# Redesigning a minibinder for Methanocaldococcus ferredoxin

The target is ferredoxin from Methanocaldococcus.

Target sequence: MSEDLPIIGKDALGRVIKDWSKKPWWGIDRKKIEWYPKINYDKCIGCGLCFITCANRVVFDWDKEKKKPVVARPYNCVVACTTCKKLCPVDALEFPDKEYMQKIIKENKLLAKAKEILKNHNLI

Starting binder sequence: DEEIMDLADMMAELLYAMAIAKGEEPEEVQDFVDEIRDALRRGGYEEALERFRRAAREALDELE

All structures here are computer models, and every effect on binding is predicted from them rather than measured.

## D1S and M18L

Is the predicted effect of D1S and M18L on affinity positive, negative, or null?

Positive, and both replacements carry forward. In the binder's first helix, Met18 rests against target Leu118, whereas Leu18 only grazes target Leu111 and Leu118. Binder position 1 has no lasting contact before or after. The contacts do not explain the gain.

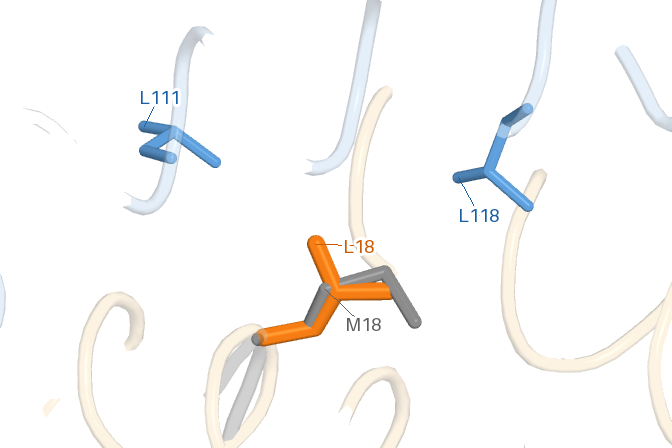
M18L beside target Leu111 and Leu118, with the old side chain gray, the new one orange and target residues blue. Here and below, any dashes link polar atoms that lie close in one sampled model; some don't hold up in repeat predictions, and the text doesn't count them.

## E13R and L63V

What's the verdict on E13R with L63V?

Very unfavourable, with much weaker predicted binding than the best design so far. Beforehand, binder Glu13 in the first helix touches target Trp25, and binder Leu63 in the third touches target Leu111. The candidate cannot be placed reliably. Reversing a charge near target Lys23 and Arg57 may cause repulsion, though the shorter valine could also contribute.

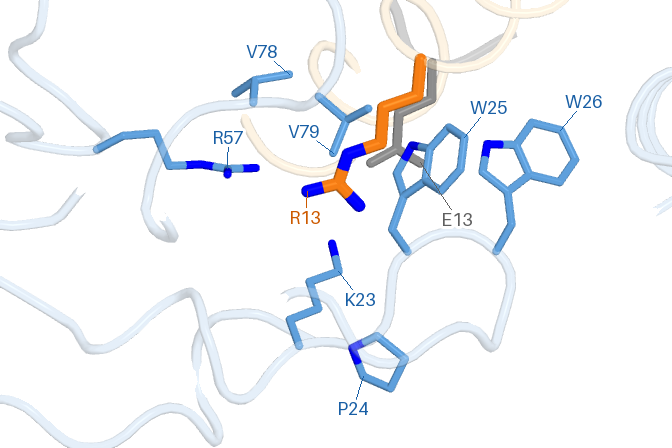
E13R laid onto the earlier design's pose, near target Lys23, Trp25 and Arg57.

## D34G and L60I

Is the binder worse after D34G and L60I than the best design so far?

Yes, it is predicted to bind far worse. Glycine removes the hydrogen bond from binder Asp34 to target Thr83 and may loosen the second helix. In the third, binder Ile60 keeps leucine's contact with target Lys115 but loses target Ile124. Either replacement could be responsible.

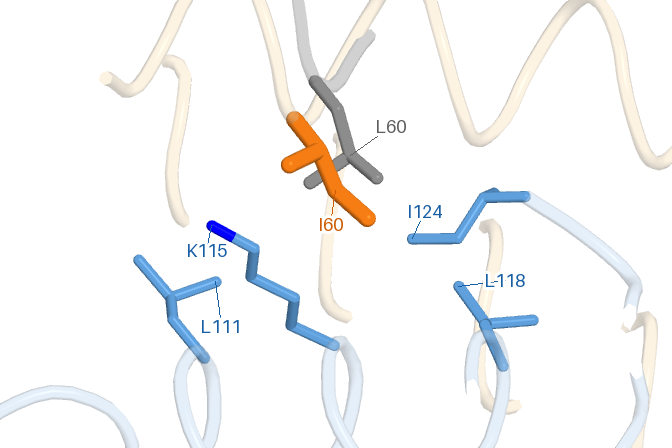
L60I with target Leu111, Lys115, Leu118 and Ile124.

## D9S

Is the effect of D9S on computed affinity positive, negative, or null?

Strongly negative, so Asp9 stays. This residue in the binder's first helix forms a salt bridge with target Arg57, while serine only brushes target Arg57 and Val78. In this setting, the likely cost is losing a charge pair with no hydrogen bond in its place.

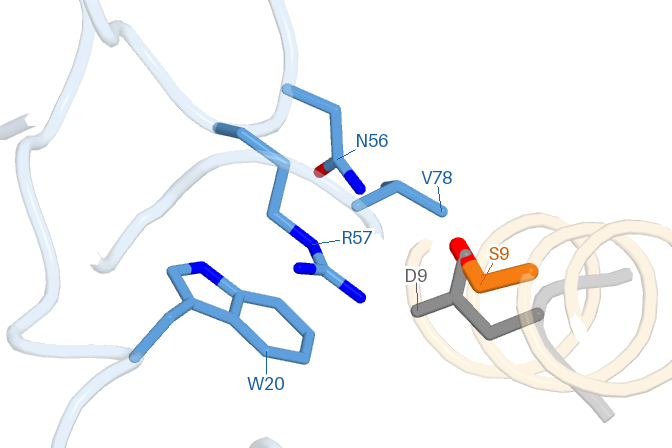
D9S with target Trp20, Asn56, Arg57 and Val78.

## E25F and L60F

What's the verdict on E25F with L60F?

Unfavourable, with weaker binding expected. Binder loop position 25 still lies against target Lys98 but loses the negative charge that complements lysine. Binder Phe60 adds target Leu111 and Ala114 to leucine's contacts with target Lys115 and Ile124. The lost charge or an awkward fit of either ring may outweigh that wider contact.

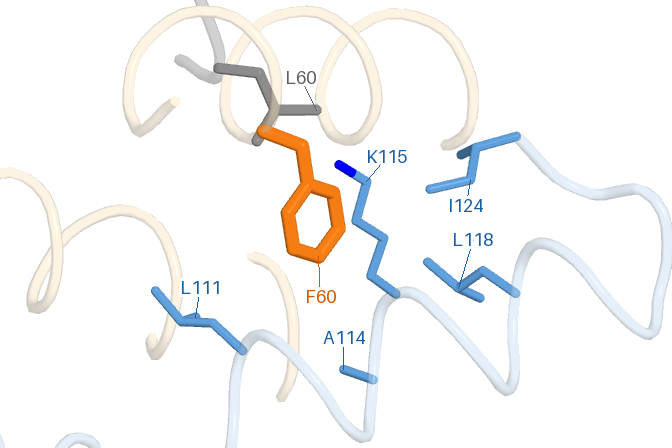
L60F among target Leu111, Ala114, Lys115 and Ile124.

## L14F and A17G

Do L14F and A17G make a worse binder than the best design so far?

No, it is predicted to bind far better, and both replacements are kept. In the binder's first helix, Leu14 touches target Trp26 and Ala114; Phe14 retains these and reaches target Ile117 and Leu118. About a turn along, binder Gly17 skims target Trp26 and Ile105, as alanine does, and also Trp25.

The larger ring plausibly fills this hydrophobic patch better, while glycine may let the helix settle closer. Binder Asp6 also gains a salt bridge to target Lys18. Since the replacements arrive together, neither earns the credit alone.

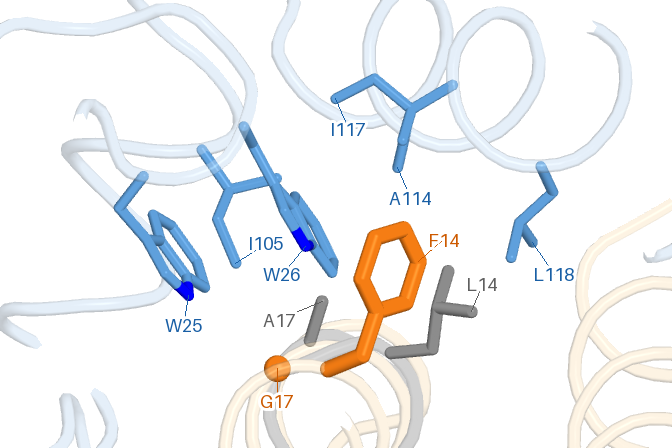
L14F and A17G with target Trp25, Trp26, Ile105, Ala114, Ile117 and Leu118.

## Y16I and E25Y

Is the predicted effect of Y16I and E25Y positive, negative, or null?

Negative. Tyr16 in the binder's first helix covers target Val78, Ala80 and Cys81, while isoleucine holds no lasting contact. Binder Tyr25 stays beside target Lys98 but cannot form glutamate's salt bridge. Both losses may matter.

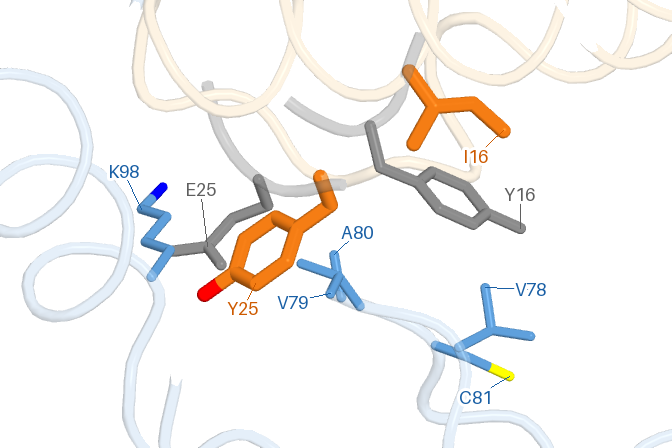
Y16I and E25Y with target Val78, Ala80, Cys81 and Lys98.

## Y16F and R57F

What's the verdict on Y16F with R57F?

Unfavourable: modelled binding weakens. Without the hydroxyl, binder Phe16 keeps target Ala80 and Cys81 but loses Val78. In the binder's third helix, Arg57 leans on target Ile124, which phenylalanine hardly reaches. Both side chains become more hydrophobic yet lose contact, and their effects cannot be separated.

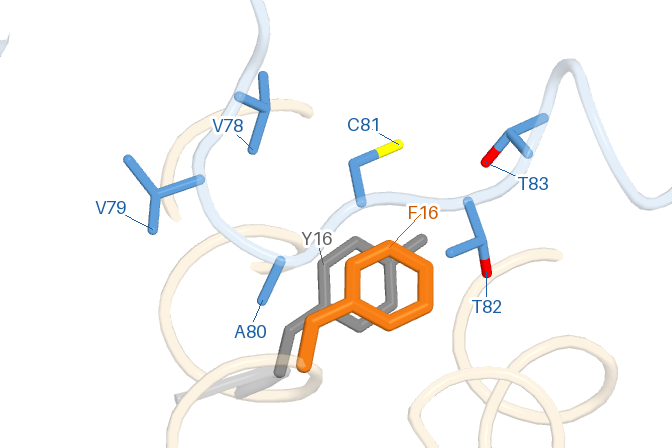
Y16F beside the target stretch from Val78 to Thr83.

## E2P

Is the binder worse after E2P than the best design so far?

No, it is expected to bind about the same, and Glu2 stays. At the start of the binder's first helix, glutamate only grazes target Val16, Lys18 and Asn56, and proline grazes just Asn56. There seems little to lose, and helices often tolerate proline in their first turn.

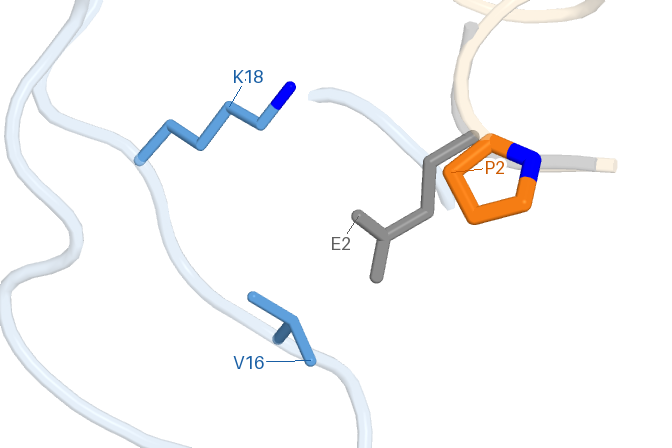
E2P near target Val16 and Lys18.

## A21S

Is the effect of A21S on predicted affinity positive, negative, or null?

Strongly negative. Ala21 in the binder's first helix lightly touches target Ile105 and Leu111, and the serine candidate has no dependable bound arrangement. A hydroxyl may be costly in these nonpolar surroundings, and serine favours helices less than alanine does.

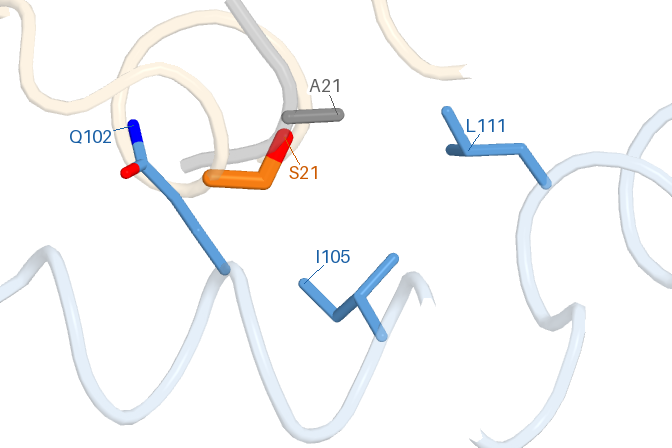
A21S with target Gln102, Ile105 and Leu111.

## D9S again

What's the verdict on D9S now that the binder carries Phe14 and Gly17?

Favourable: predicted binding improves, and Ser9 is kept. Binder Asp9 has a hydrogen bond to target Asn56, a salt bridge to Arg57 and contact with Val78. Serine instead hydrogen-bonds to both target Asn56 and Arg57, while binder Glu13 gains a salt bridge to target Lys23.

The earlier serine candidate lacks these hydrogen bonds. The intervening replacements may seat the helix so that a short side chain can reach its partners, which would explain the opposite outcomes.

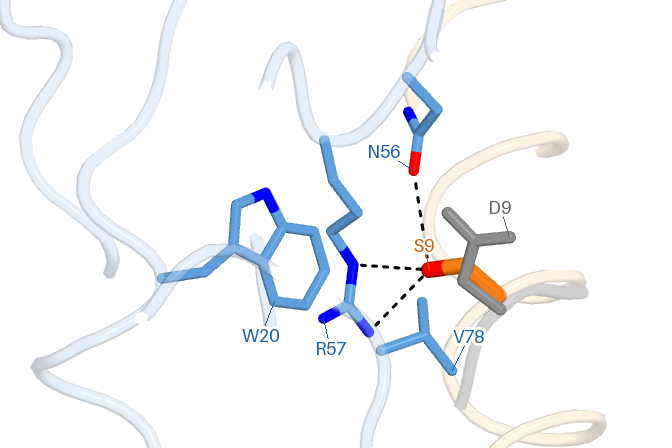
D9S beside target Trp20, Asn56, Arg57 and Val78.

## E2D

Does E2D make a worse binder than the best design so far?

No, computed binding is about the same, so it is not adopted. Binder Glu2 now touches target Val16 and forms a salt bridge with Lys18; the shorter aspartate merely brushes target Asn56. That bridge appears dispensable, perhaps because binder Asp6 pairs with the same lysine.

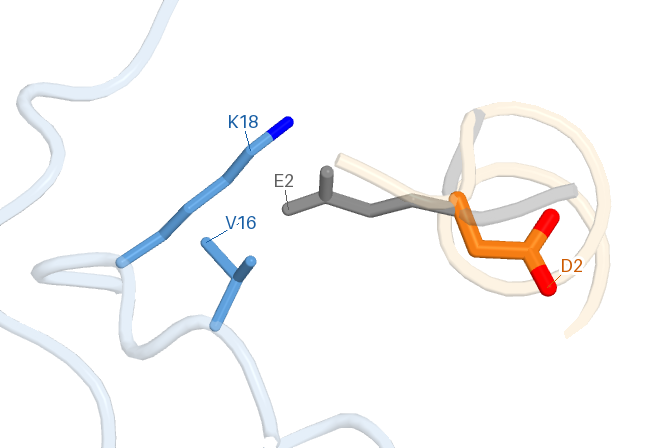
E2D near target Val16 and Lys18.

## R53Q

Is the predicted effect of R53Q positive, negative, or null?

Essentially null, and Arg53 remains. From the binder's third helix, both arginine and glutamine hydrogen-bond to the backbone of target Asn122 and rest against Leu123. This suggests that the positive charge is unnecessary here.

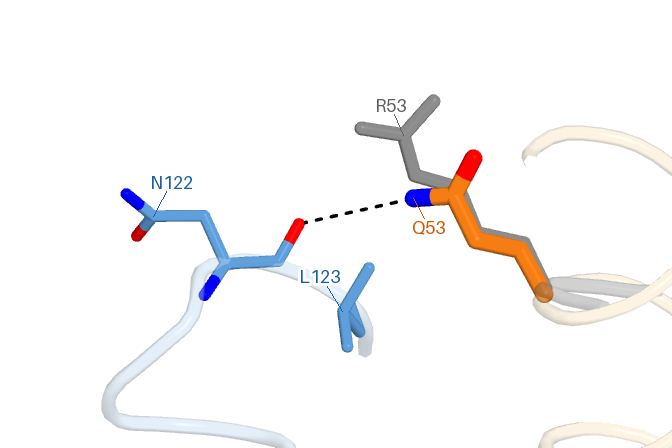
R53Q with target Asn122 and Leu123.

## M5F and S9E

What's the verdict on M5F with S9E?

Unfavourable, with weaker predicted binding. In the binder's first helix, Phe5 loses most of methionine's contact with target Asn56. Binder Glu9 hydrogen-bonds to target Asn56 and restores a salt bridge to Arg57, but binder Asp6 loses its links to target Lys18, Trp20 and Asn56. The bulkier pair may displace this neighbouring network.

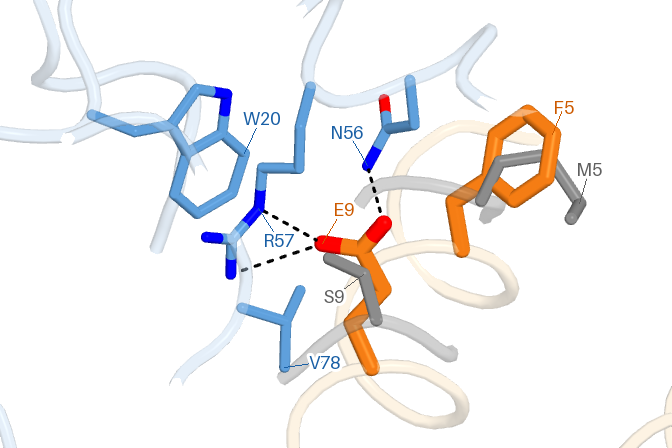
S9E and M5F with target Trp20, Asn56, Arg57 and Val78.

## D6Y and Q30N

Is the binder worse after D6Y and Q30N than the best design so far?

Yes, it is predicted to bind worse. Binder Tyr6 lies against target Lys18 and Trp20 and hydrogen-bonds to the backbone of target Val16, but gives up aspartate's salt bridge to Lys18 and hydrogen bonds to target Ser2 and Asn56. Position 30 in the binder's second helix only skims target Lys86 either way, so D6Y is the likelier cause.

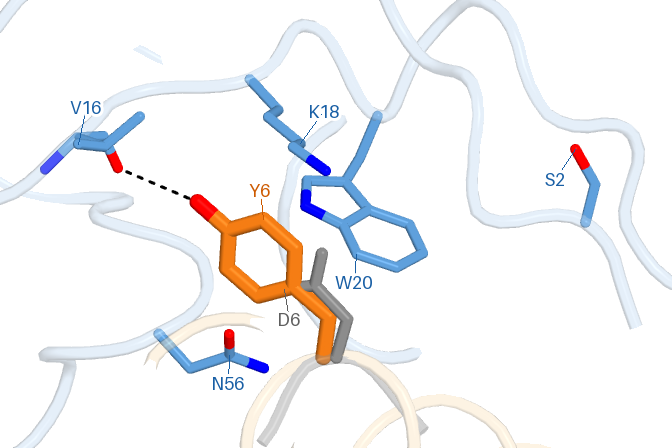
D6Y among target Ser2, Val16, Lys18, Trp20 and Asn56.

## F14L and R53M

Is the effect of F14L and R53M on modelled affinity positive, negative, or null?

Strongly negative. No reliable placement emerges for this candidate. It removes the binder's ring from the patch around target Trp26, along with the side-chain donor that bonds to target Asn122. Leucine at binder position 14 gives a bound model earlier, alongside Ala17, so its pairing with Gly17 may leave a gap, though R53M could share the blame.

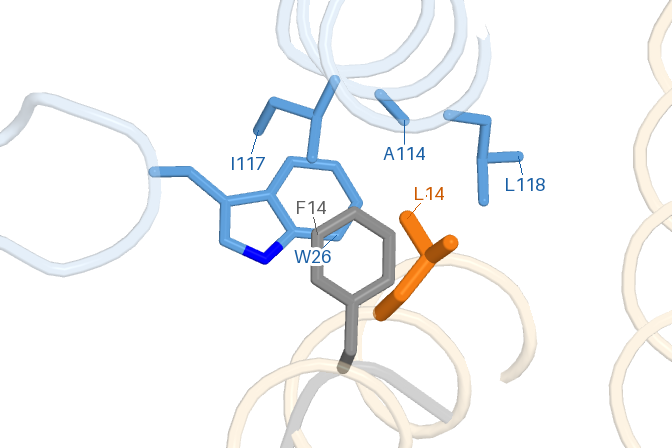
F14L with target Trp26, Ala114, Ile117 and Leu118.

## Q30A and F52H

What's the verdict on Q30A with F52H?

Very unfavourable, with much weaker binding predicted and no trustworthy model of the complex. Binder Gln30 scarcely reaches target Lys86, whereas Phe52 in the binder's third helix sits against target Leu118 and Leu123. The more polar histidine probably suits those leucines poorly, although it is not tested alone.

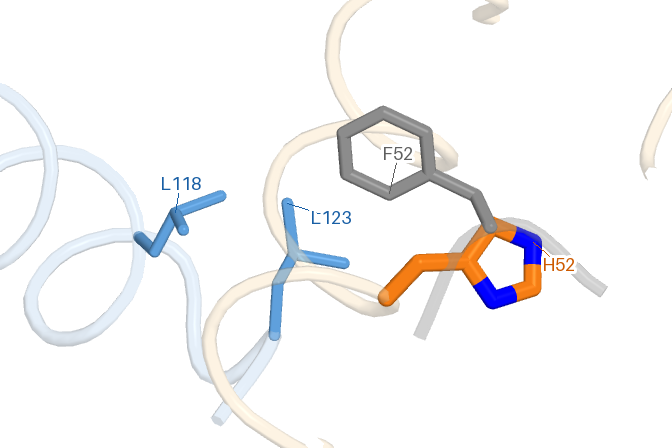
F52H laid onto the earlier design's pose, beside target Leu118 and Leu123.

## The resulting design

Which design comes out best overall?

The one carrying D1S, D9S, L14F, A17G and M18L. It is predicted to bind far better than the starting binder, and its interface is modelled with confidence.

Final binder sequence: SEEIMDLASMMAEFLYGLAIAKGEEPEEVQDFVDEIRDALRRGGYEEALERFRRAAREALDELE

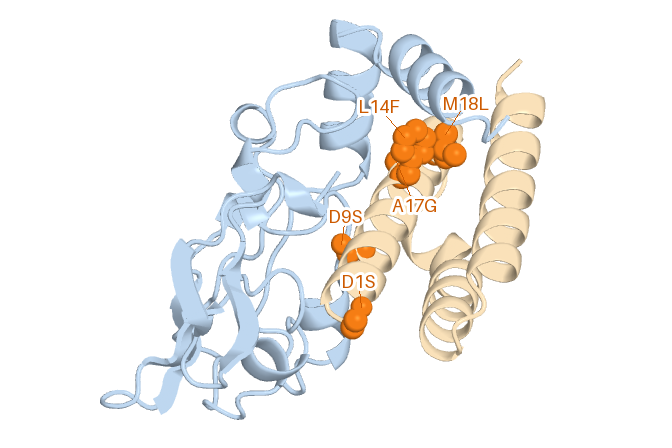
The final complex, with the target pale blue, the binder pale orange and side chains that differ from the start as orange spheres.

## What does this target want from a binder?

The predictions favour a hydrophobic centre on the binder's first helix: Phe14, paired with Gly17, against target Trp26, Ala114, Ile117 and Leu118, and Tyr16 across target Val78, Ala80 and Cys81. Small, nonpolar alanine suits binder position 21. From the binder's third helix, Phe52 covers target Leu118 and Leu123, while binder Leu60 meets target Lys115 and Ile124.

Around that centre, they favour acidic binder residues facing the target's positive charges: Asp6 to Lys18, Glu13 to Lys23 and Arg57, and Glu25 to Lys98. Serine is preferred at binder position 9 only with Phe14 and Gly17 in place. Binder position 2 tolerates proline or aspartate, and position 53 accepts glutamine, which keeps its hydrogen bond.

The predictions argue directly against serine at binder position 21. Less certainly, because the replacements come in pairs, they discourage a positive charge at 13, smaller side chains at 14 or 16, glycine at 34, a polar ring at 52, isoleucine or phenylalanine at 60, and aromatic rings in place of the acids at 6 and 25.